Biochemist: The target is a pyridoxamine 5'-phosphate oxidase family protein from Parvimonas: MMFKEKYSKFFEKIGRSKFMVLSTSKDDFVTSRMVSIIVIDGKFYFQTDKNFKKYNQIIVNPNVSLCIDNIQINGICCDVGRPIENKTFCEIFKEKYPSSYKNYSLLESERLLEIEPIYIECWHYIEGVPYIEVFDVKNKKYTMKKYVR

The starting design is a 76-residue minibinder: GQTAEDAIGDLVYLAGSDLIEPEVAAIATRFIMRVNSVSSNEAAKVSGVNRVIDLLQKQEITQADAERILEELRAA

The predicted pose of the binder on its target:
Amino acid sequence: MMFKEKYSKFFEKIGRSKFMVLSTSKDDFVTSRMVSIIVIDGKFYFQTDKNFKKYNQIIVNPNVSLCIDNIQINGICCDVGRPIENKTFCEIFKEKYPSSYKNYSLLESERLLEIEPIYIECWHYIEGVPYIEVFDVKNKKYTMKKYVR
Amino acid sequence: GQTAEDAIGDLVYLAGSDLIEPEVAAIATRFIMRVNSVSSNEAAKVSGVNRVIDLLQKQEITQADAERILEELRAA
Repeated sequence: MMFKEKYSKFFEKIGRSKFMVLSTSKDDFVTSRMVSIIVIDGKFYFQTDKNFKKYNQIIVNPNVSLCIDNIQINGICCDVGRPIENKTFCEIFKEKYPSSYKNYSLLESERLLEIEPIYIECWHYIEGVPYIEVFDVKNKKYTMKKYVR
Repeated sequence: GQTAEDAIGDLVYLAGSDLIEPEVAAIATRFIMRVNSVSSNEAAKVSGVNRVIDLLQKQEITQADAERILEELRAA
């Protein structure tokens, strides 16, 4: 099974926006909170004030994770500018979250963060049997295996 | 008019901010997790939660009042 086909199907199921739990860390201190994710071309985007804890952790340690339902994503997060300067992000974000756009996206302190996935793991139960679906994005490797203790 | 998704997005932003006290953020987070599986009535409660947090940030209500009102909204 080709990695590319499975990876494309994964993003079709995720769609253009999701609320996900974002975990960030600095000096072995991990914090987590929900963020509004916009999905563009296989990457995950969110905005935040640069004065918030999550931003200050990310600039020191770009390794992050996203979690939703049965999905865990490890990625590399970086500041890619102002949200209003990314046309595709703005169009989707403004359509979905017009109030947040009005209140926050225009602020000088609001930053756009891009998470490039490097590893994705999905847990499935098929007729009561656990399977682990893995996308090793860095190496373009896909596996779907029954979980064995 | 605010859509449910737009209201939830406001609450997600605030709950993940450093602008509100941890106890208020915890209540807000419980609402977010609840509405992923509920009707439009719960979405309307999210708009009410956003209003209470706005009043707290503007110091128009106390944290104790905000916590009480938010718990009443959650229980309804």

How does it sit?

Structural biologist: Every structure and binding verdict here comes from computation, not experiment. The binder's first helix makes most of the contacts. Its Glu5, Asp6 and Asp10 meet the target's Lys96 to Ser100 stretch, Ile8 and Val12 cover target Phe19, and Tyr13 reaches target Phe52, Tyr104 and Glu110. The following loop also rests on Phe52, while Ile32 in the second helix touches target Met34.

Biochemist: What does p.Glu5Gly + p.Ser17Thr do?

Structural biologist: Glu5 forms a salt bridge with target Lys96 and leans on Tyr97; loop residue Ser17 touches target Phe52. Predicted affinity falls, and no reliable pose emerges. Glycine removes a charge pair and may loosen the helix, though either change could be responsible.

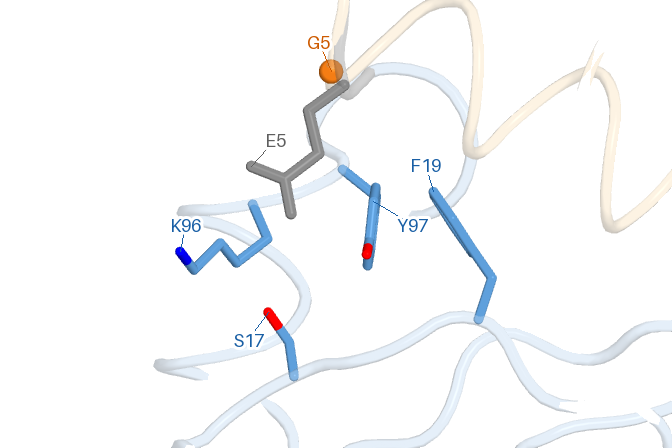
The p.Glu5Gly change near target Lys96 and Tyr97, with the old side chain gray, the new residue orange and target residues blue. The close-ups each come from a single predicted structure, whose polar contacts are dashed; a bond that most other predictions lack is treated as absent in the text.

Biochemist: And p.Glu5Tyr + p.Tyr13Leu?

Structural biologist: Glu5 pairs with target Lys96, and Tyr13 hydrogen-bonds to target Glu110 beside Phe52 and Tyr104. This is a poorer predicted binder, with uncertain placement. Neither the salt bridge nor that hydrogen bond can survive, which may explain it.

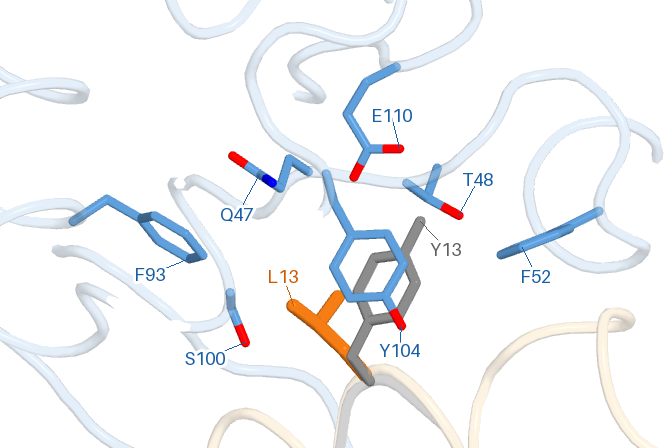
The p.Tyr13Leu change among target Phe52, Tyr104 and Glu110.

Biochemist: What about p.Tyr13Pro + p.Leu19Phe?

Structural biologist: Tyr13 and the loop's Leu19 both lie against target Phe52. The pair is computed to be unfavorable and gives no dependable pose. Proline lacks tyrosine's aromatic ring and probably distorts the helix too.

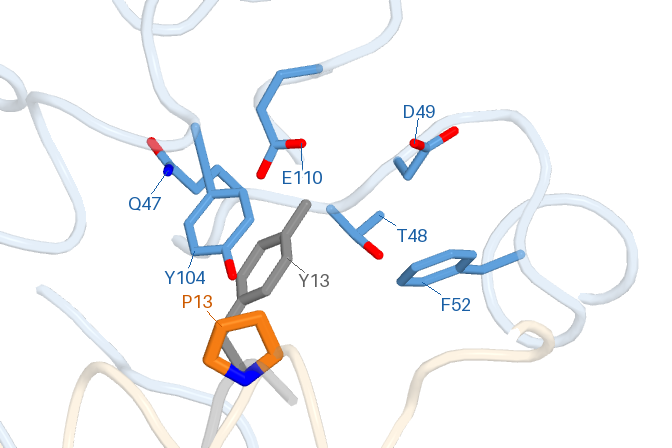
The p.Tyr13Pro change beside target Phe52, Tyr104 and Glu110.

Biochemist: How does p.Gly1Gln + p.Ile8Phe fare?

Structural biologist: Gly1 has no stable contact, and Ile8 touches target Phe19. The result is a large predicted gain, making this the current lead. Gln1 stays free, Phe8 meets Phe19, and binder Glu5 and Asp10 add contacts with target Phe19, Ser99 and Ser100. The ring may seat this version of the helix better, but its effect isn't isolated.

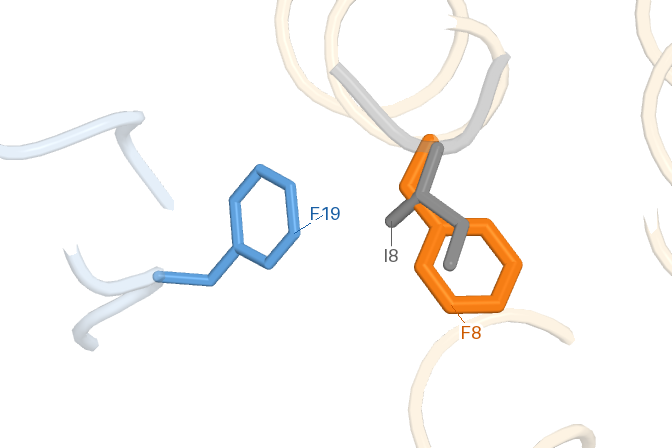
The p.Ile8Phe change beside target Phe19.

Biochemist: From there, what about p.Glu5Asp + p.Ala75Lys?

Structural biologist: Glu5 now hydrogen-bonds to the target's Ser17 and Tyr97 and touches its Phe19; Ala75, in the fourth helix, has no partner. Predicted affinity falls sharply. Asp5 pairs with target Lys96 instead, and binder Asp10 and Asp18 lose some contacts, suggesting that the helix settles differently.

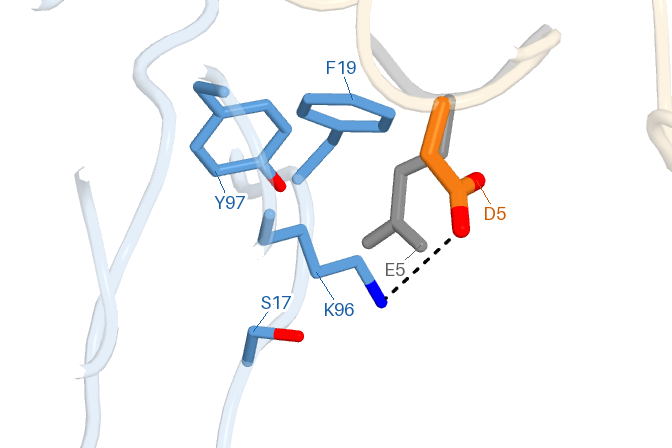
The p.Glu5Asp change near target Ser17, Phe19, Lys96 and Tyr97.

Biochemist: And p.Phe8Ile + p.Leu14Ile?

Structural biologist: Phe8 rests on target Phe19, while Leu14, further along the helix, grazes target Tyr104. This brings a large predicted loss. Both isoleucines keep those partners, but binder Asp10 loses some contact with target Ser99 and Ser100, so the cost may be indirect.

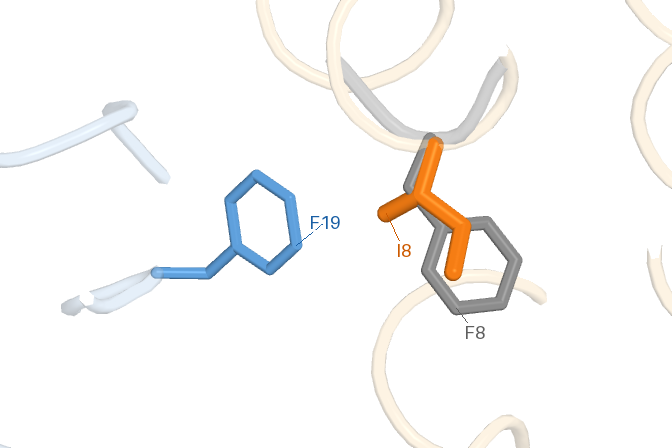
The p.Phe8Ile change next to target Phe19.

Biochemist: What happens with p.Gln2Ser + p.Asp18Tyr?

Structural biologist: Gln2 brushes target Ser99. In the loop, Asp18 touches target Phe52 and Lys53, hydrogen-bonding to the latter's backbone. The pair is predicted to be very damaging, and the pose is unresolved. A bulky ring probably cannot replace a small carboxylate against that backbone.

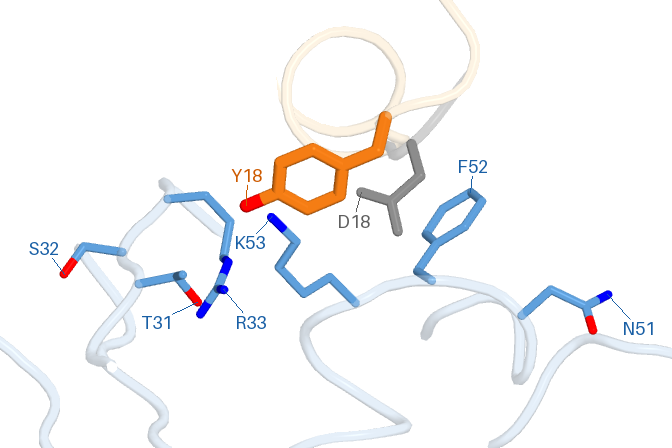
The p.Asp18Tyr change near target Phe52 and Lys53.

Biochemist: How about p.Phe8Val + p.Ile32Leu?

Structural biologist: The old residues cover target Phe19 and Met34, respectively. This is a much poorer predicted binder. Both contacts persist, but binder Asp10 again loses part of its hold on target Ser99 and Ser100, perhaps because altered hydrophobic packing shifts the helix.

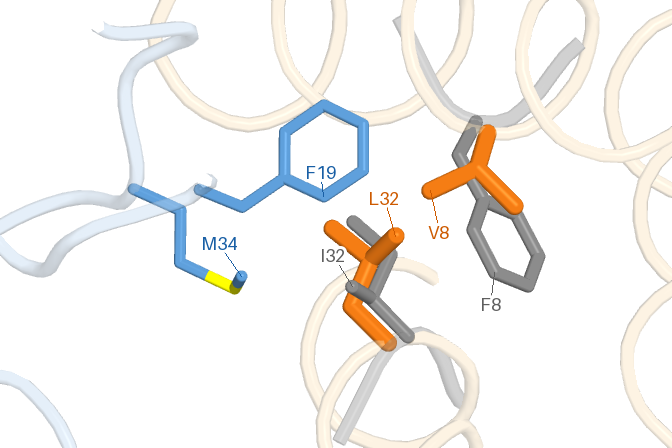
The p.Phe8Val + p.Ile32Leu changes with target Phe19 and Met34.

Biochemist: What of p.Glu5Asp + p.Asp10His + p.Val12Ile + p.Ala43Glu?

Structural biologist: Glu5 bonds to target Ser17 and Tyr97, and Asp10 to target Ser99 and Ser100. Val12 sits on target Phe19, Met34 and Val35; Ala43, in the third helix, has no partner. Predicted affinity rises, and this becomes the current lead.

His10 lies against target Tyr104 and hydrogen-bonds to it, while binder Gln2 and Asp6 gain bonds to target Ser99. Ile12 keeps valine's partners, Asp5 only skims the target, and Glu43 stays free. The new polar contacts and a fuller hydrophobic fit may both help, but no single change can take the credit.

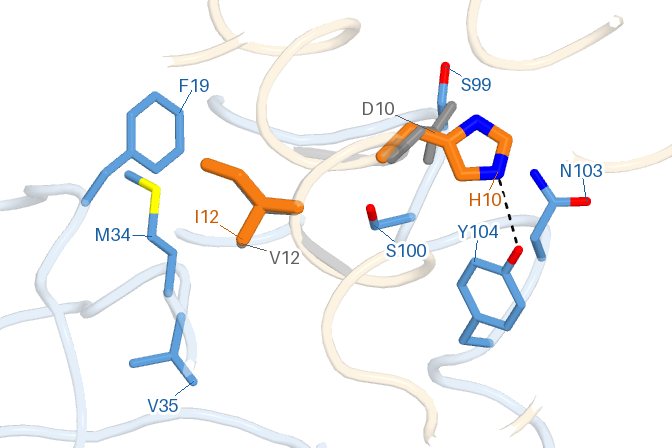
The p.Asp10His + p.Val12Ile changes with target Phe19, Met34, Val35, Ser99 and Tyr104.

Biochemist: On that background, what does p.Tyr13Phe + p.Leu19Gly do?

Structural biologist: Both old residues touch target Phe52, and Tyr13 also engages target Tyr104 and Glu110. There is a large predicted loss. Phe13 retains only Tyr104, and Gly19 makes no lasting contact. Losing both the hydroxyl's bond to Glu110 and the packing around Phe52 is the likely cause.

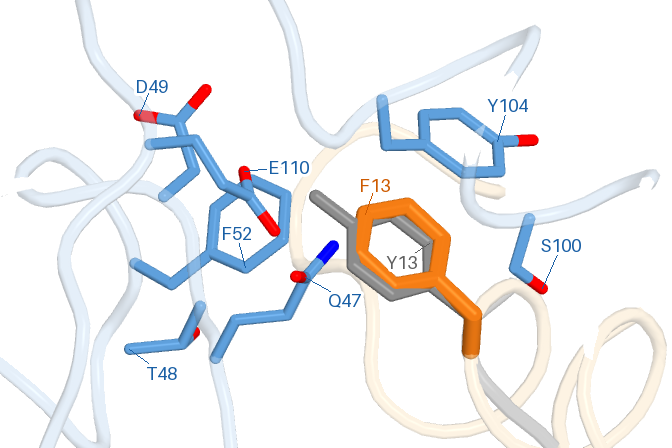
The p.Tyr13Phe change among target Phe52, Tyr104 and Glu110.

Biochemist: And p.Asp6Ser + p.Phe8Ile + p.Leu19His + p.Gln57Val?

Structural biologist: Asp6 nestles against target Tyr97, Pro98 and Ser99. Phe8 and Leu19 meet target Phe19 and Phe52, and third-helix Gln57 grazes target Tyr104. The set is computed to be strongly unfavorable, with no trustworthy pose. Serine may not reproduce aspartate's hydrogen bonds, and histidine makes a greasy contact more polar.

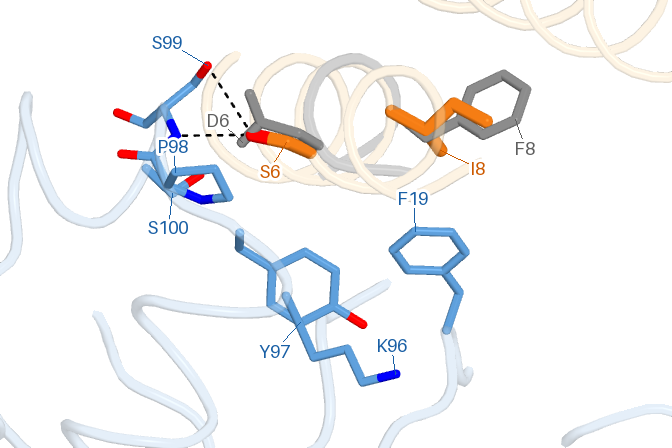
The p.Asp6Ser + p.Phe8Ile changes near target Phe19, Tyr97 and Ser99.

Biochemist: What about p.Asp6Ile + p.Phe8Tyr?

Structural biologist: Asp6 hydrogen-bonds to both the side chain and backbone of target Ser99, and Phe8 contacts target Phe19. Predicted affinity falls steeply, and the binder cannot be placed reliably. Isoleucine's side chain cannot make those bonds, a plausible cause, although tyrosine's hydroxyl could contribute.

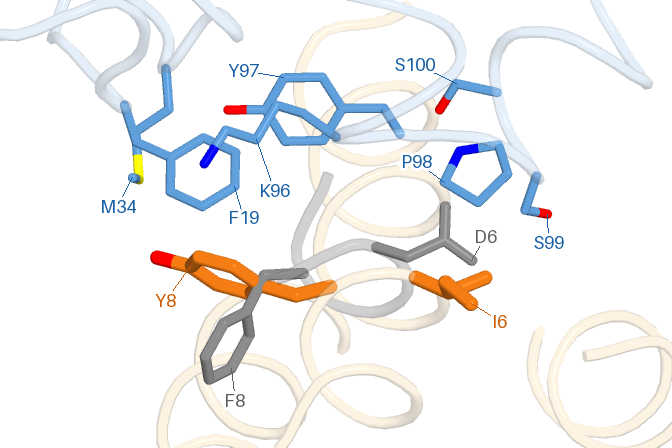
The p.Asp6Ile + p.Phe8Tyr changes near target Phe19, Pro98 and Ser99.

Biochemist: How does p.Asp6Pro + p.Tyr13Gln + p.Leu19Tyr + p.Gln57Val compare?

Structural biologist: In that order, the old residues meet target Ser99, Glu110, Phe52 and, faintly, Tyr104. It is a far poorer predicted binder, without a settled pose. Disturbing contacts at both ends of the first helix probably leaves too little to hold it.

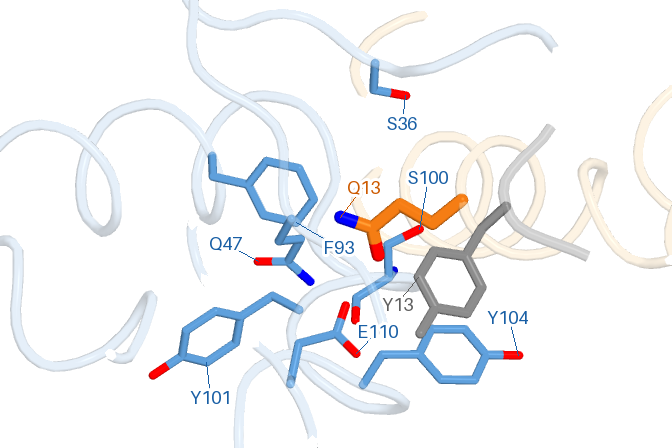
The p.Tyr13Gln change, laid onto the earlier design's pose, near target Tyr104 and Glu110.

Biochemist: And p.Phe8Ile + p.Gly9Ser + p.Ser17Ala + p.Ala64Glu?

Structural biologist: Binder Phe8 and Ser17 touch target Phe19 and Phe52. Mid-helix Gly9 lightly contacts target Phe19, Ser36, Tyr97 and Ser100, while fourth-helix Ala64 has no partner. The combination is predicted to be highly damaging. No clear pose results, but glycine's close surroundings suggest that even serine could crowd the target.

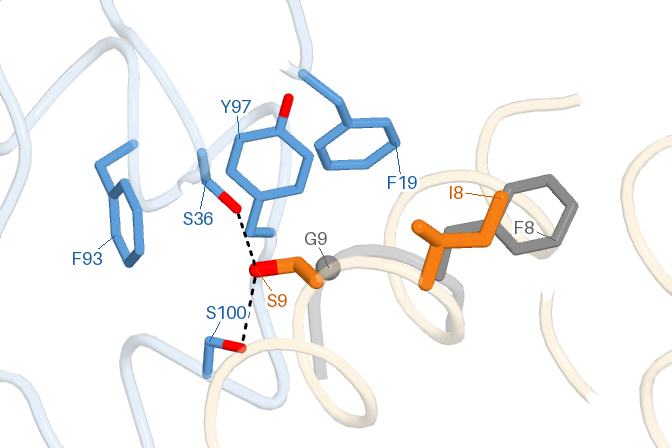
The p.Phe8Ile + p.Gly9Ser changes with target Phe19, Ser36, Tyr97 and Ser100.

Biochemist: What does p.Asp5Tyr + p.Gly9Gln give?

Structural biologist: Asp5 and Gly9 both skim target Phe19 and Tyr97. It gives a large predicted loss and an uncertain pose. Glutamine may keep the helix from approaching closely, with tyrosine adding bulk one turn away.

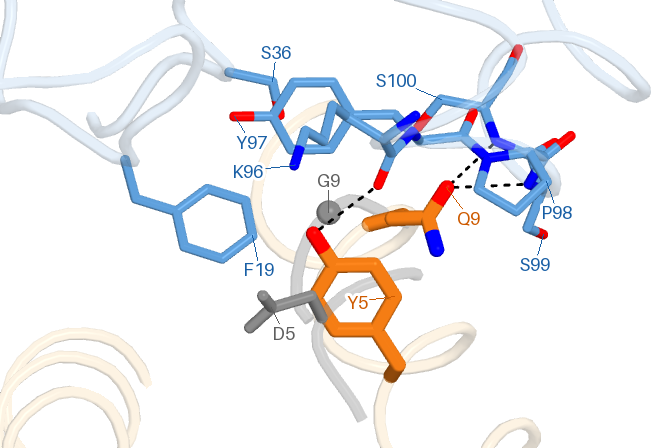
The p.Asp5Tyr + p.Gly9Gln changes near target Phe19, Ser36 and Tyr97.

Biochemist: And p.Asp5Ile + p.Gly9Ile?

Structural biologist: The same light contacts with target Phe19 and Tyr97 are involved. This is computed to be very unfavorable, again without a reliable pose. Polar and hydrophobic replacements for Gly9 fare alike, which points to size, though none comes alone.

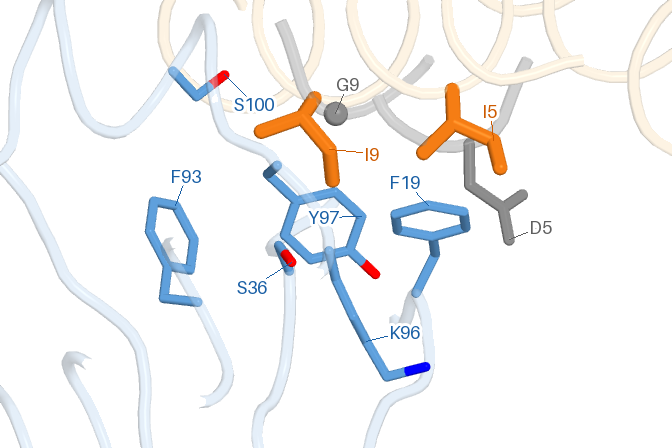
The p.Asp5Ile + p.Gly9Ile changes near target Phe19, Tyr97 and Ser100.

Biochemist: What about p.Gln2Leu + p.Asp6Leu + p.Leu14Ile + p.Asp18Trp?

Structural biologist: Gln2 and Asp6 bond to target Ser99, Leu14 brushes target Tyr104, and Asp18 bonds to the backbone of target Lys53. Predicted affinity falls a long way, leaving the placement unclear. Hydrophobic replacements probably remove polar anchors at both ends of the interface.

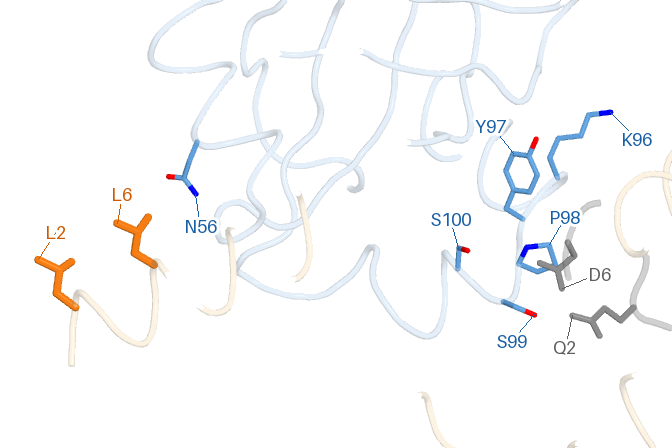
The p.Gln2Leu + p.Asp6Leu changes, laid onto the earlier design's pose, near target Pro98 and Ser99.

Biochemist: How does p.Phe8Ile + p.Leu14Ile fare on the current lead?

Structural biologist: Phe8 lies on target Phe19, and Leu14 just reaches target Tyr104. The pair is predicted to be advantageous and is carried forward. The isoleucines keep those partners, and binder Asp5 sits more firmly against Phe19. Earlier, this pair cost Asp10 some contacts; with His10 engaging Tyr104 instead, that penalty may no longer apply. The contacts don't fully explain the gain.

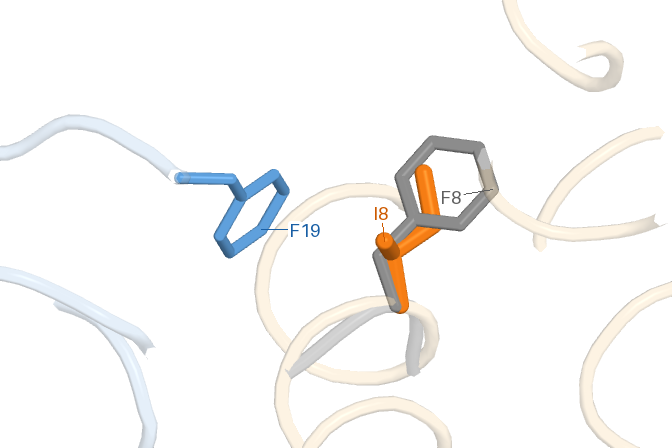
The p.Phe8Ile change against target Phe19.

Biochemist: And p.Asp6Leu + p.Ile32Leu?

Structural biologist: Asp6 bonds to target Ser99 beside Tyr97 and Pro98, and Ile32 covers target Met34. The outcome is a large predicted loss, with no dependable pose. Leucine resembles aspartate in shape, so the missing polar group is a likely cause, though position 32 may share the blame.

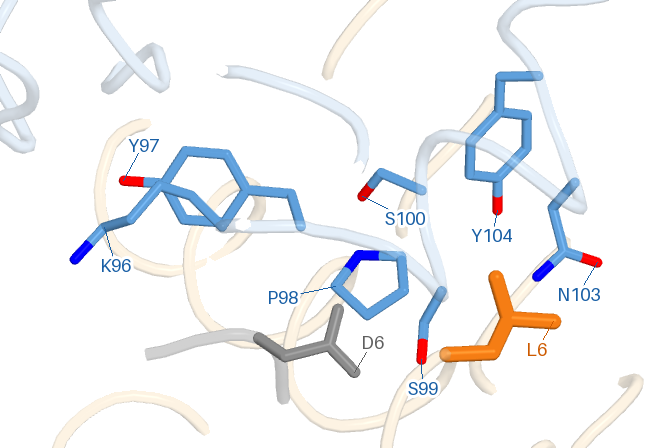
The p.Asp6Leu change, laid onto the earlier design's pose, near target Tyr97, Pro98 and Ser99.

Biochemist: Which design comes out best overall?

Structural biologist: The one carrying p.Gly1Gln + p.Glu5Asp + p.Asp10His + p.Val12Ile + p.Leu14Ile + p.Ala43Glu, with position 8 back at isoleucine: QQTADDAIGHLIYIAGSDLIEPEVAAIATRFIMRVNSVSSNEEAKVSGVNRVIDLLQKQEITQADAERILEELRAA

It is a far better predicted binder than the starting design, and its interface is modelled with confidence.

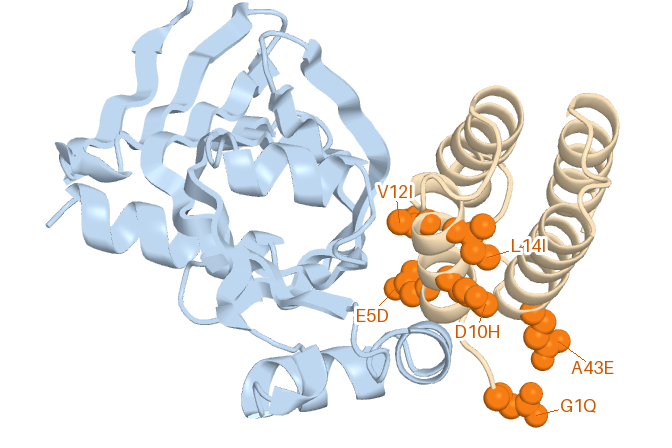
The whole final complex, with the target pale blue, the binder pale orange and side chains that differ from the start as orange spheres.

Biochemist: So what does this target want from a binder?

Structural biologist: The predictions favor a close-fitting helix and loop with polar anchors: Asp6 at target Ser99, His10 at target Tyr104, Tyr13 at target Glu110, and Asp18 at the backbone of target Lys53. They favor hydrophobic side chains at binder positions 8, 12 and 32 over target Phe19, Met34 and Val35, with binder Tyr13 and Leu19 against target Phe52. Whether position 8 does better with phenylalanine or isoleucine appears to depend on the rest of the design.

Because the changes come in groups, each preference is an inference. With that caution, the predictions argue against enlarging Gly9, putting proline in the first helix, removing Tyr13's ring or hydroxyl, replacing Leu19, or trading Asp6 or Asp18 for hydrophobic bulk.